Designing a minibinder for a bacterial MaoC-like domain-containing protein

The target, a bacterial MaoC-like domain-containing protein: MIQAEDRKFVSLRIGEIASFERTIRADDVRAFADLSGDYSPLHMDDDYARSTQFGDRLVHGMFLGSLVSRLVGMHMPGKHALLMKESLEFKKPVRIGDTVRIEGEIMIASPSTHIIELDIRLYAENMLVATGRVHVQVRDE

The starting binder, 73 residues long: GPELDPDGNTPTQRYLPFLAETILLVYGADNPDIRRAAEVILAADRVEDLEPARALLPPATYEEARAAFRLPQ

Backbone model:
């Protein structure tokens, strides 16, 4: 249903923010495990996860990283994006049932290369749970 | 917008490392001329320090590096 934004490099502004929210469902975690092969018990085994200091299953950090791919490829800049580099730091665990808000803010842009750098912030329950940075080339020629 | 990033850098001090990384991503980190250009950009304190990169980069990218010294300090 959602179509990718069609942002050309020249339309992008420093300080511009794109965001979306996603409530994490158990089916999402299973789908990511099926796709990635990451069936670690911390994500997939209720009994194991309950025995840890976390008390419940955790969402894969790289599933959260995949939501950054959505931000870049669908929301800003959208269809012309080529994600060149992504770094993430996971600060707090995210659990099934949490609503995650993903924000990307354009911090710097290179007119000669069409590269933009976005600061990435993920919030769950209004708490900062991850930060990151991406370099995206806007291939609009 | 952000005049300083979390590390306390001015816009120019932030822009030069960004550009150095950008040219490595776009033009290839395995190219010794591009690696040298990135080193020159990272070490530059003044616009004149960029001169060794002039022959190592596409002209528009070289001029972009020079323009960084016109950002707010």
């Amino acid at each position: 249903m959602i179509q990718a934004e069609d942002r050309k490099f020249v339309s992008l502004r420093i300080g511009e923010i794109a965001s979306f929210e996603r409530t994490i469902r158990a089916d999402d975690v299973r789908a990511f495990a099926d796709l990635s092969g990451d069936y670690s018990p911390l994500h997939m085994d209720d009994d194991y996860a309950r025995s840890t200091q976390f008390g419940d299953r955790l969402v894969h950090g790289m599933f959260l990283g995949s939501l950054v791919s959505r931000l870049v490829g669908m929301h800003m800049p959208g269809k012309h994006a080529l994600l060149m580099k992504e770094s993430l730091e996971f600060k707090k665990p995210v659990r099934i049932g949490d609503t995650v808000r993903i924000e990307g803010e354009i911090m710097i842009a290179s007119p000669s290369t069409h590269i933009i750098e976005l600061d990435i912030r993920l919030y769950a329950e209004n708490m900062l749970v991850a930060t990151g940075r991406v370099h995206v080339q806007v291939r609009d020629e | 917008g952000p005049e300083l990033d979390p590390d306390g850098n001015t816009p120019t001090q932030r822009y030069l490392p960004f550009l150095a990384e950008t040219i490595l991503l776009v033009y290839g980190a395995d190219n010794p001329d591009i690696r040298r250009a990135a080193e020159v950009i990272l070490a530059a304190d003044r616009v004149e320090d960029l001169e060794p990169a002039r022959a190592l980069l596409p002209p528009a990218t070289y001029e972009e590096a020079r323009a960084a010294f016109r950002l707010p300090q």

All structures and binding changes described here are computed predictions, not laboratory observations.

Q: Would the binder replacement T22->N be a gain or a loss for binding to the target?

A: A large predicted loss, so the starting design remains the running best. Position 22, on helix 1, rests against target T113 and I115 with either side chain, but binder L25 loses touch with target K85 and H135. Asparagine is more polar than threonine and lacks its methyl group, so it probably makes a poorer neighbour for an isoleucine.

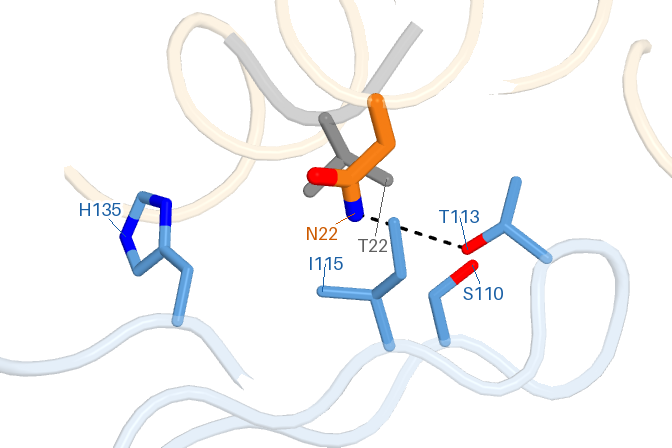
T22->N, with the old side chain in gray, the new one in orange, and target S110, T113, I115 and H135 in blue. These views use one predicted model apiece and draw its polar contacts as dashes; the discussion ignores those that don't recur across predictions.

Q: What is the expected binding outcome of A60->S + E64->H relative to the running best?

A: Likely much impaired. On helix 4, binder E64 hydrogen-bonds to target S110 and S112, including the S112 backbone. Histidine merely leans on target P111 and S112, and the binder shifts. Position 60 gives up only a glancing contact, so the lost hydrogen bonds are the likelier cause.

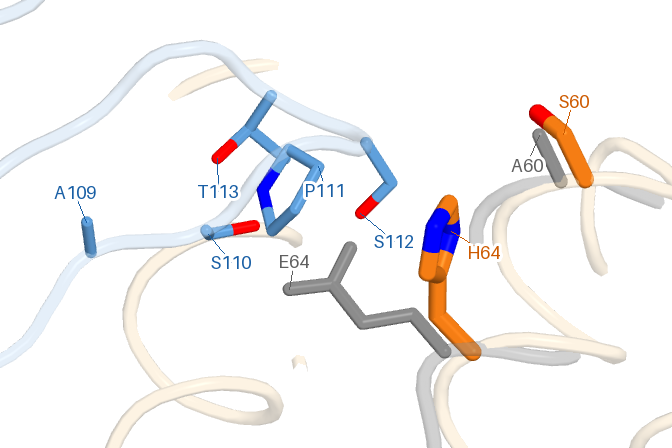
A60->S + E64->H beside target S110, P111 and S112.

Q: What does P2->R + Y15->R + F18->Y + T22->E do to the interaction?

A: It is predicted to loosen it greatly, leaving no reliable bound arrangement. Binder Y15, F18 and T22, all on helix 1, cover a patch built around target I108 and I115. Adding charge and polarity over those greasy side chains plausibly hurts, though no single replacement can be blamed.

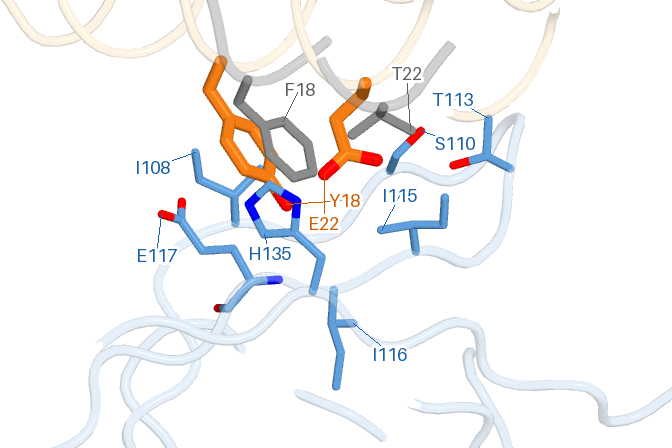
F18->Y + T22->E with target I108, I115, E117 and H135.

Q: Is Y15->R + E21->S + T22->Q + L25->M affinity-enhancing, affinity-reducing or neutral?

A: Strongly affinity-reducing in the prediction, and the binder cannot be placed with confidence. These helix 1 replacements remove the acid that pairs with target K85 and alter side chains that touch target I108, I115 and M84. Their effects cannot be separated.

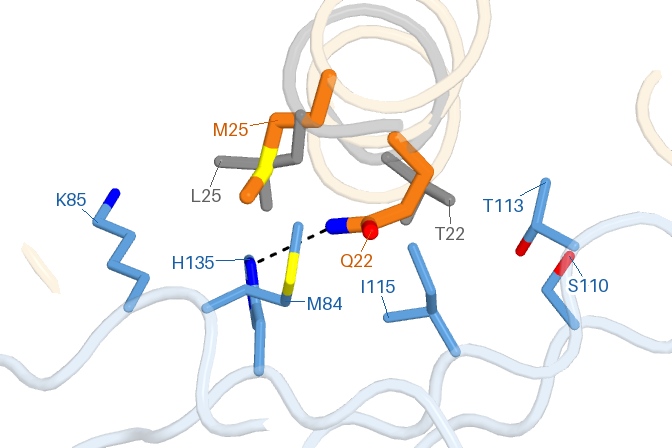
T22->Q + L25->M near target M84, K85, T113 and I115.

Q: Can I order P2->I + T22->E without worrying about losing binding?

A: No, binding is expected to drop. Loop position 2 has no lasting contact either way. Glutamate at 22 leaves target T113 and hydrogen-bonds to target H135, while binder L25 comes away from target K85 and H135. The new bond may not repay the cost of putting a charge against target I115.

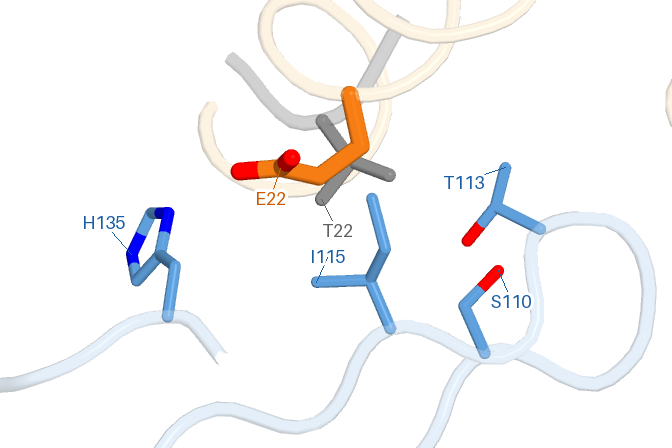
T22->E among target S110, T113, I115 and H135.

Q: Would F18->W + E21->L + L25->I + E64->S be a gain or a loss for binding?

A: A large predicted loss, with no dependable placement on the target. Binder F18 nestles among target I108, I115, E117 and H135, where tryptophan may be too bulky. The round also removes both the acid facing target K85 and the acid that reaches target S110 and S112, so there are several possible causes.

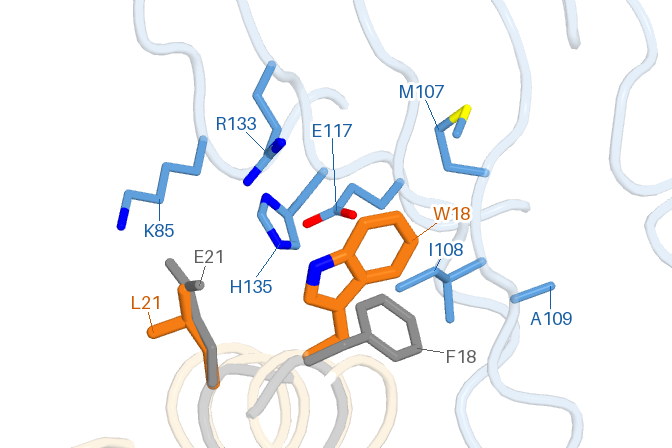
F18->W + E21->L, laid onto the earlier design's pose, with target K85, I108, E117 and H135.

Q: How is T22->V expected to bind relative to the running best?

A: Binding is likely improved, and this becomes the running best. Valine touches target T113 and I115 just as threonine does. It has nearly the same shape, with a methyl group in place of the hydroxyl, which suggests that this spot prefers a compact, nonpolar side chain.

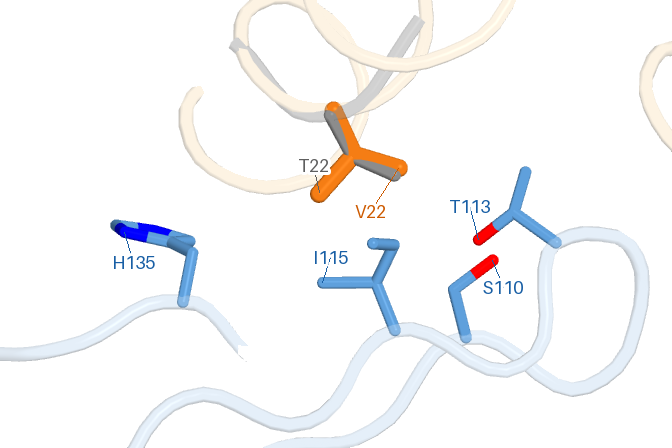
T22->V with target S110, T113, I115 and H135.

Q: What does R14->K + L25->W + V26->T + T61->N do to the interaction?

A: It loosens it greatly in the prediction. On helix 1, lysine at 14 fails to keep arginine's salt bridge with target E117, tryptophan at 25 trades target H135 for M84, and threonine at 26 only grazes target T113 and I115, where valine sits snugly. Position 61, on helix 4, keeps its hydrogen bond to target S112. The binder shifts, and the weakened helix 1 contacts seem the likeliest explanation.

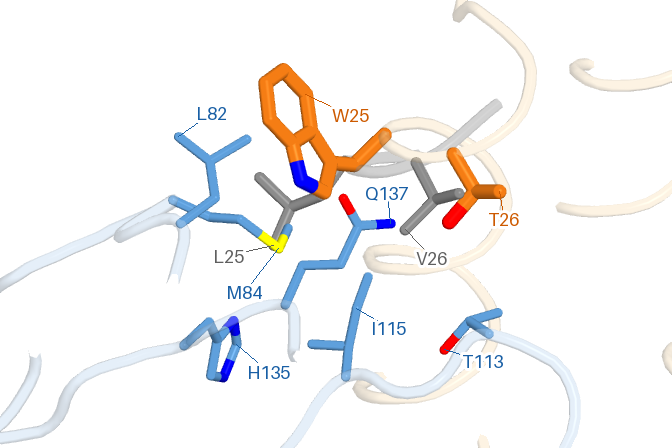
L25->W + V26->T near target M84, T113, I115 and H135.

Q: Is V22->E affinity-enhancing, affinity-reducing or neutral?

A: It is predicted to be strongly affinity-reducing. Glutamate again gives up target T113, stays against I115 and hydrogen-bonds to H135. Even new salt bridges from binder D5 and D7 to target R133 do not compensate. With only one replacement in this round, the case against a charge at 22 is firmer.

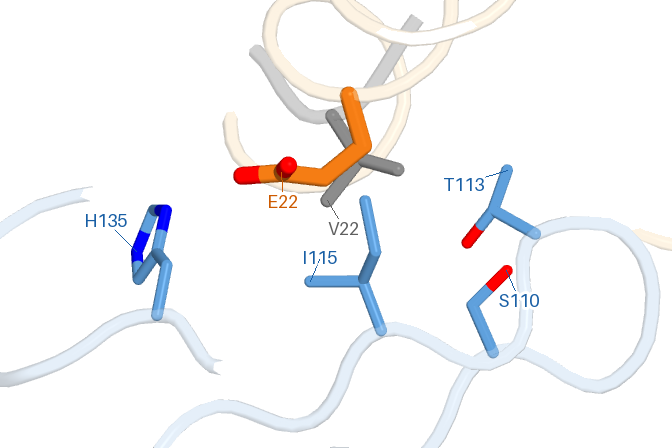
V22->E beside target T113, I115 and H135.

Q: Can I order V22->Q + V26->Q without worrying about losing binding?

A: No, predicted binding falls sharply, and no trustworthy complex emerges. The two valines sit a helical turn apart and together cover target T113 and I115. Long, polar glutamines probably fit this surface badly.

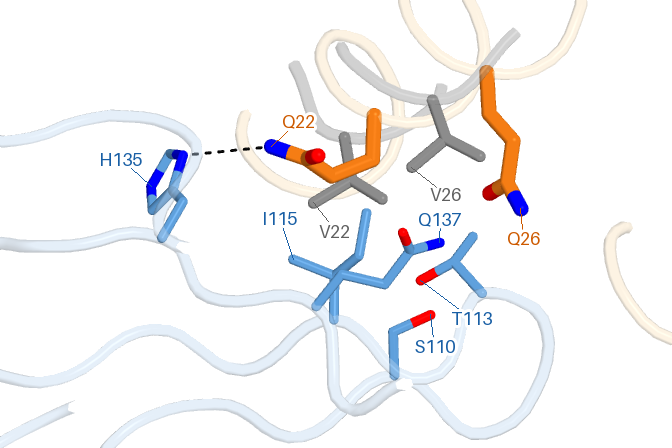
V22->Q + V26->Q with target T113, I115, H135 and Q137.

Q: Would E64->M be a gain or a loss for binding?

A: A large computed loss, leaving the binder's position uncertain. Glutamate lies along target S110, P111 and S112 and hydrogen-bonds to both serines. Methionine has similar reach but no carboxylate, which suggests that accepting those bonds matters more than filling the space.

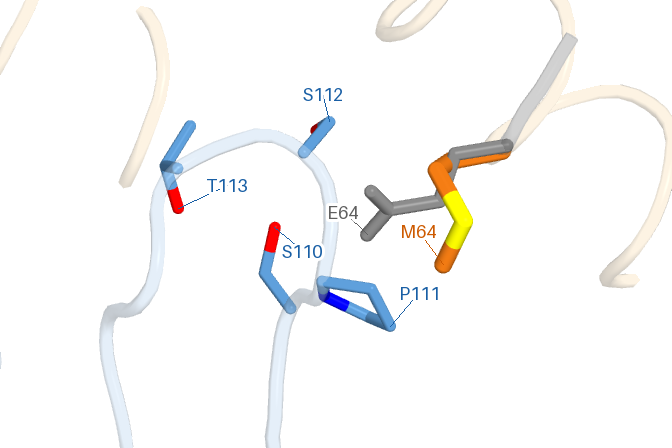
E64->M next to target S110, P111, S112 and T113.

Q: What is the expected binding outcome of P6->A + Y15->H relative to the running best?

A: Likely improved, and both replacements are carried forward alongside V22. Histidine at 15 stays against target I108 but lacks tyrosine's hydrogen bond to the backbone of target A109. Loop position 6 makes no lasting contact before or after. The contacts do not explain the gain, and either replacement could be responsible.

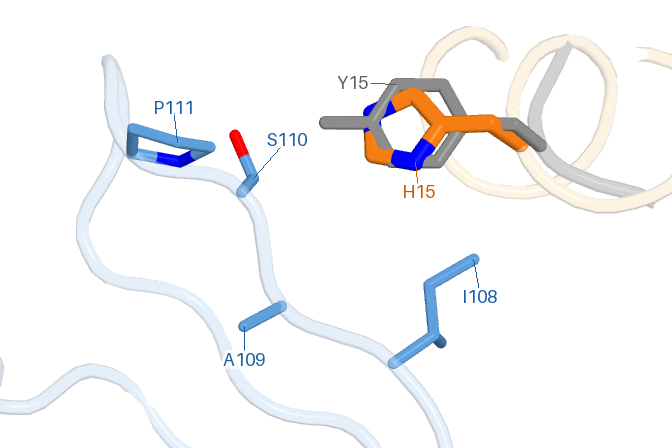
Y15->H beside target I108, A109, S110 and P111.

Q: What does V22->T do to the interaction?

A: It is predicted to loosen it. Restoring the original threonine keeps the same neighbours, target T113 and I115, but brings back the hydroxyl. This reversal supports the idea that valine's advantage lies in being nonpolar.

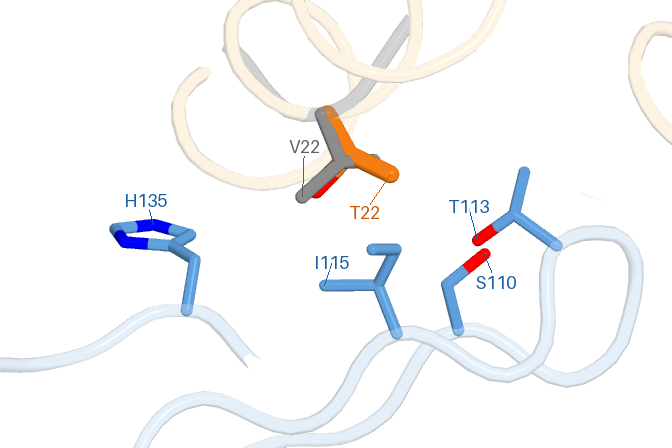
V22->T among target S110, T113, I115 and H135.

Q: Is E21->D + V22->L + Y27->F + A60->D affinity-enhancing, affinity-reducing or neutral?

A: Strongly affinity-reducing as modelled, with no convincing bound structure. The round shortens the acid that pairs with target K85 and R133, enlarges the side chain against target I115, removes a hydroxyl near target T113 and adds a charge near target S112. Leucine may be the wrong shape for position 22 despite being nonpolar, but its effect is not isolated.

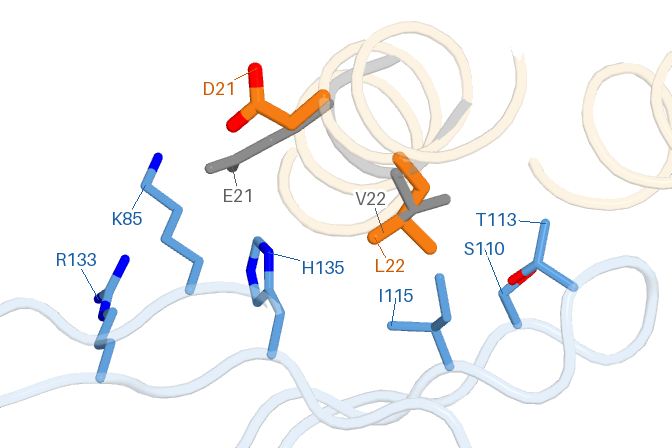
E21->D + V22->L with target K85, T113, I115 and R133.

Q: Can I order V26->A + E64->D without worrying about losing binding?

A: No, binding is expected to drop steeply. Alanine at 26 still touches target T113 but no longer reaches I115, and binder F18 loses that isoleucine too. Aspartate at 64 keeps the hydrogen bonds to both target serines, yet no longer lies snugly against target S110 and P111. Either shortening could contribute by leaving the surface less well covered.

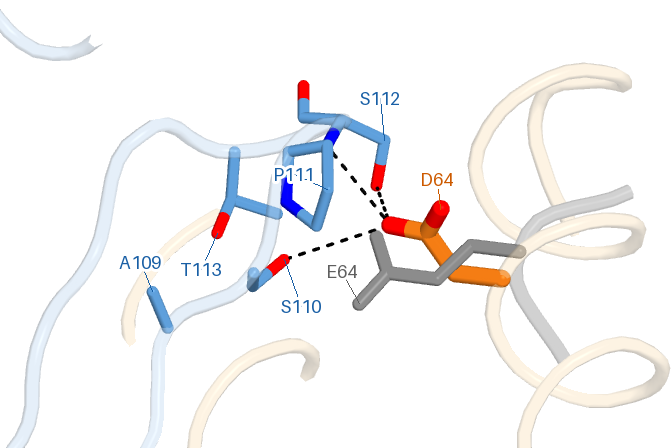
E64->D near target A109, S110, P111 and S112.

Q: Would D5->L + P17->I + E21->D + L25->Y be a gain or a loss for binding?

A: A predicted gain, and all four replacements join the running best. Aspartate at 21 keeps the salt bridge to target K85, gives up the one to R133 and no longer sits close to the like charge of target E117. Tyrosine at 25 rests on target M84, whereas leucine touches K85 and H135. Elsewhere, binder D7 pairs with target R133, and binder R14 gains contact with target M107 and a salt bridge to D119.

Positions 5 and 17 have no lasting target contact either way, although removing a proline from helix 1 may steady it. Better charge pairing and a more regular helix are both plausible reasons, and no single replacement can take the credit.

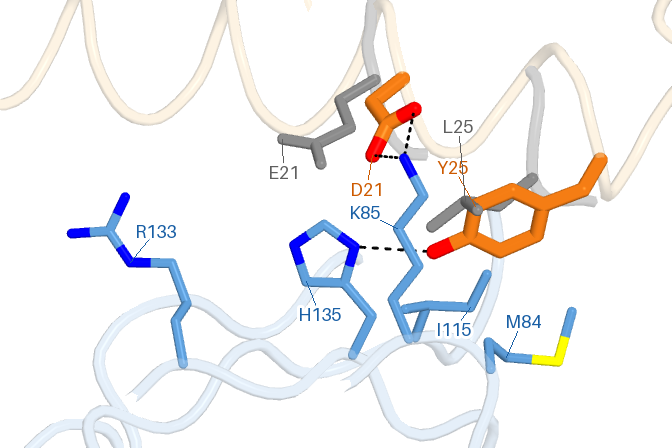
E21->D + L25->Y with target M84, K85, R133 and H135.

Q: How is D21->S + Y25->M + A55->R + E64->D expected to bind relative to the running best?

A: Binding is likely much impaired. Serine at 21 cannot form the salt bridge to target K85. Aspartate at 64 still bonds to both target serines but misses the S112 backbone, and binder T61 loses its own bond to that residue. Methionine at 25 stays on target M84, and position 55, on helix 3, remains out of contact, so the lost polar links are the likelier cause.

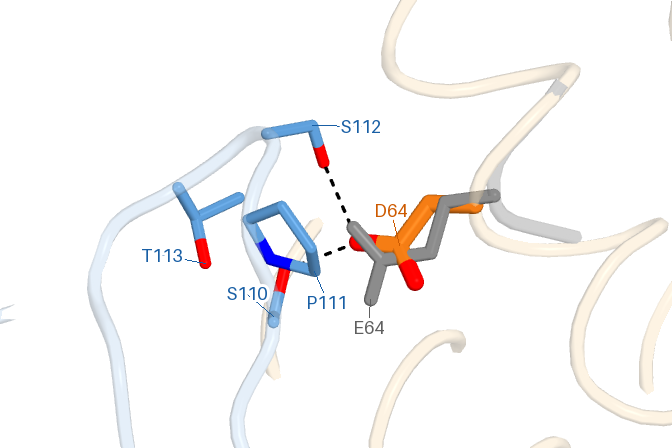
E64->D with target S110, P111, S112 and T113.

Q: What does E64->L do to the interaction?

A: It is predicted to loosen it greatly, and the binder finds no clear seat. Leucine's side chain cannot accept the hydrogen bonds that glutamate takes from target S110 and S112. As with methionine, a nonpolar residue appears to be a poor partner for this polar stretch.

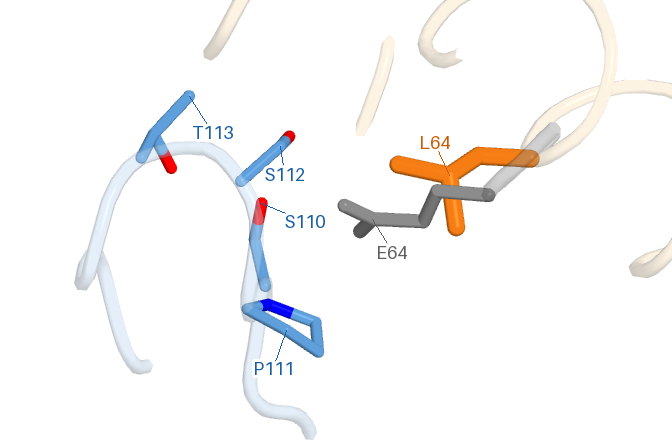
E64->L beside target S110, P111 and S112.

Q: Is D7->E + V22->Q + Y25->I + L71->A affinity-enhancing, affinity-reducing or neutral?

A: Strongly affinity-reducing in the prediction. Loop position 7 loses its salt bridge to target R133, isoleucine at 25 only brushes target M84, and binder D21 parts from target K85. Loop position 71 has no lasting contact either way. Glutamine at 22 stays on target I115 and hydrogen-bonds to H135, much as glutamate does in earlier rounds. Polarity there may again be costly, but the blame cannot be divided.

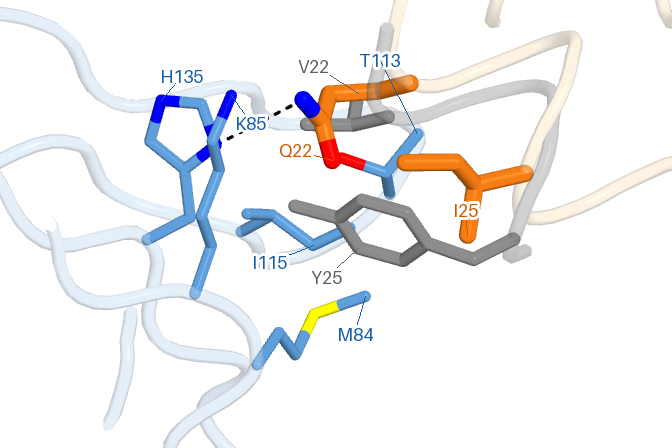
V22->Q + Y25->I near target M84, K85, I115 and H135.

The best design overall carries D5->L + P6->A + Y15->H + P17->I + E21->D + T22->V + L25->Y. It is predicted to bind far better than the start, and its interface is modelled with confidence.

Its sequence: GPELLADGNTPTQRHLIFLADVILYVYGADNPDIRRAAEVILAADRVEDLEPARALLPPATYEEARAAFRLPQ

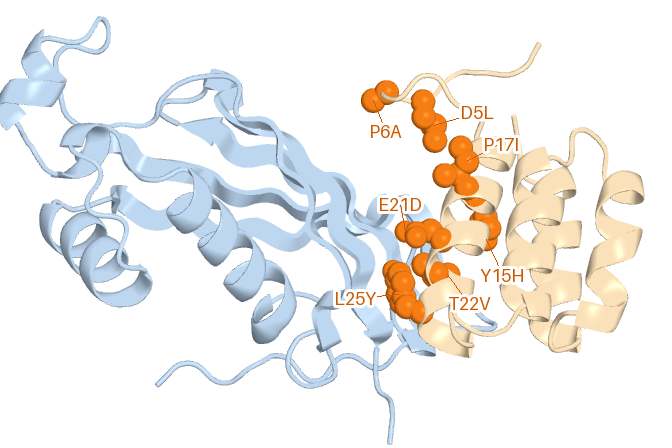
The whole final complex, with the target in pale blue, the binder in pale orange and the side chains that differ from the start as orange spheres.

The predictions favor a binder that lays nonpolar side chains over the target strands around I108, I115 and H135. Binder F18 sits at the centre, with H15 on target I108, V22 and V26 on target I115, and Y25 on target M84. The evidence is clearest at binder position 22, where compact, nonpolar valine beats threonine, asparagine and glutamate. F18 and V26 look worth keeping, though they are only ever replaced in combinations.

They also favor glutamate at binder position 64, hydrogen-bonding to target S110 and S112, with binder T61 adding a bond to the latter. Charge pairs complete the interface: binder R14 with target E117 and D119, binder D21 with target K85, and binder D7 with target R133. The predictions argue against polar or charged side chains at 22, even ones that gain a hydrogen bond, and against nonpolar ones at 64. More tentatively, they discourage shortening E64, making V26 smaller or more polar, and removing the acid at 21.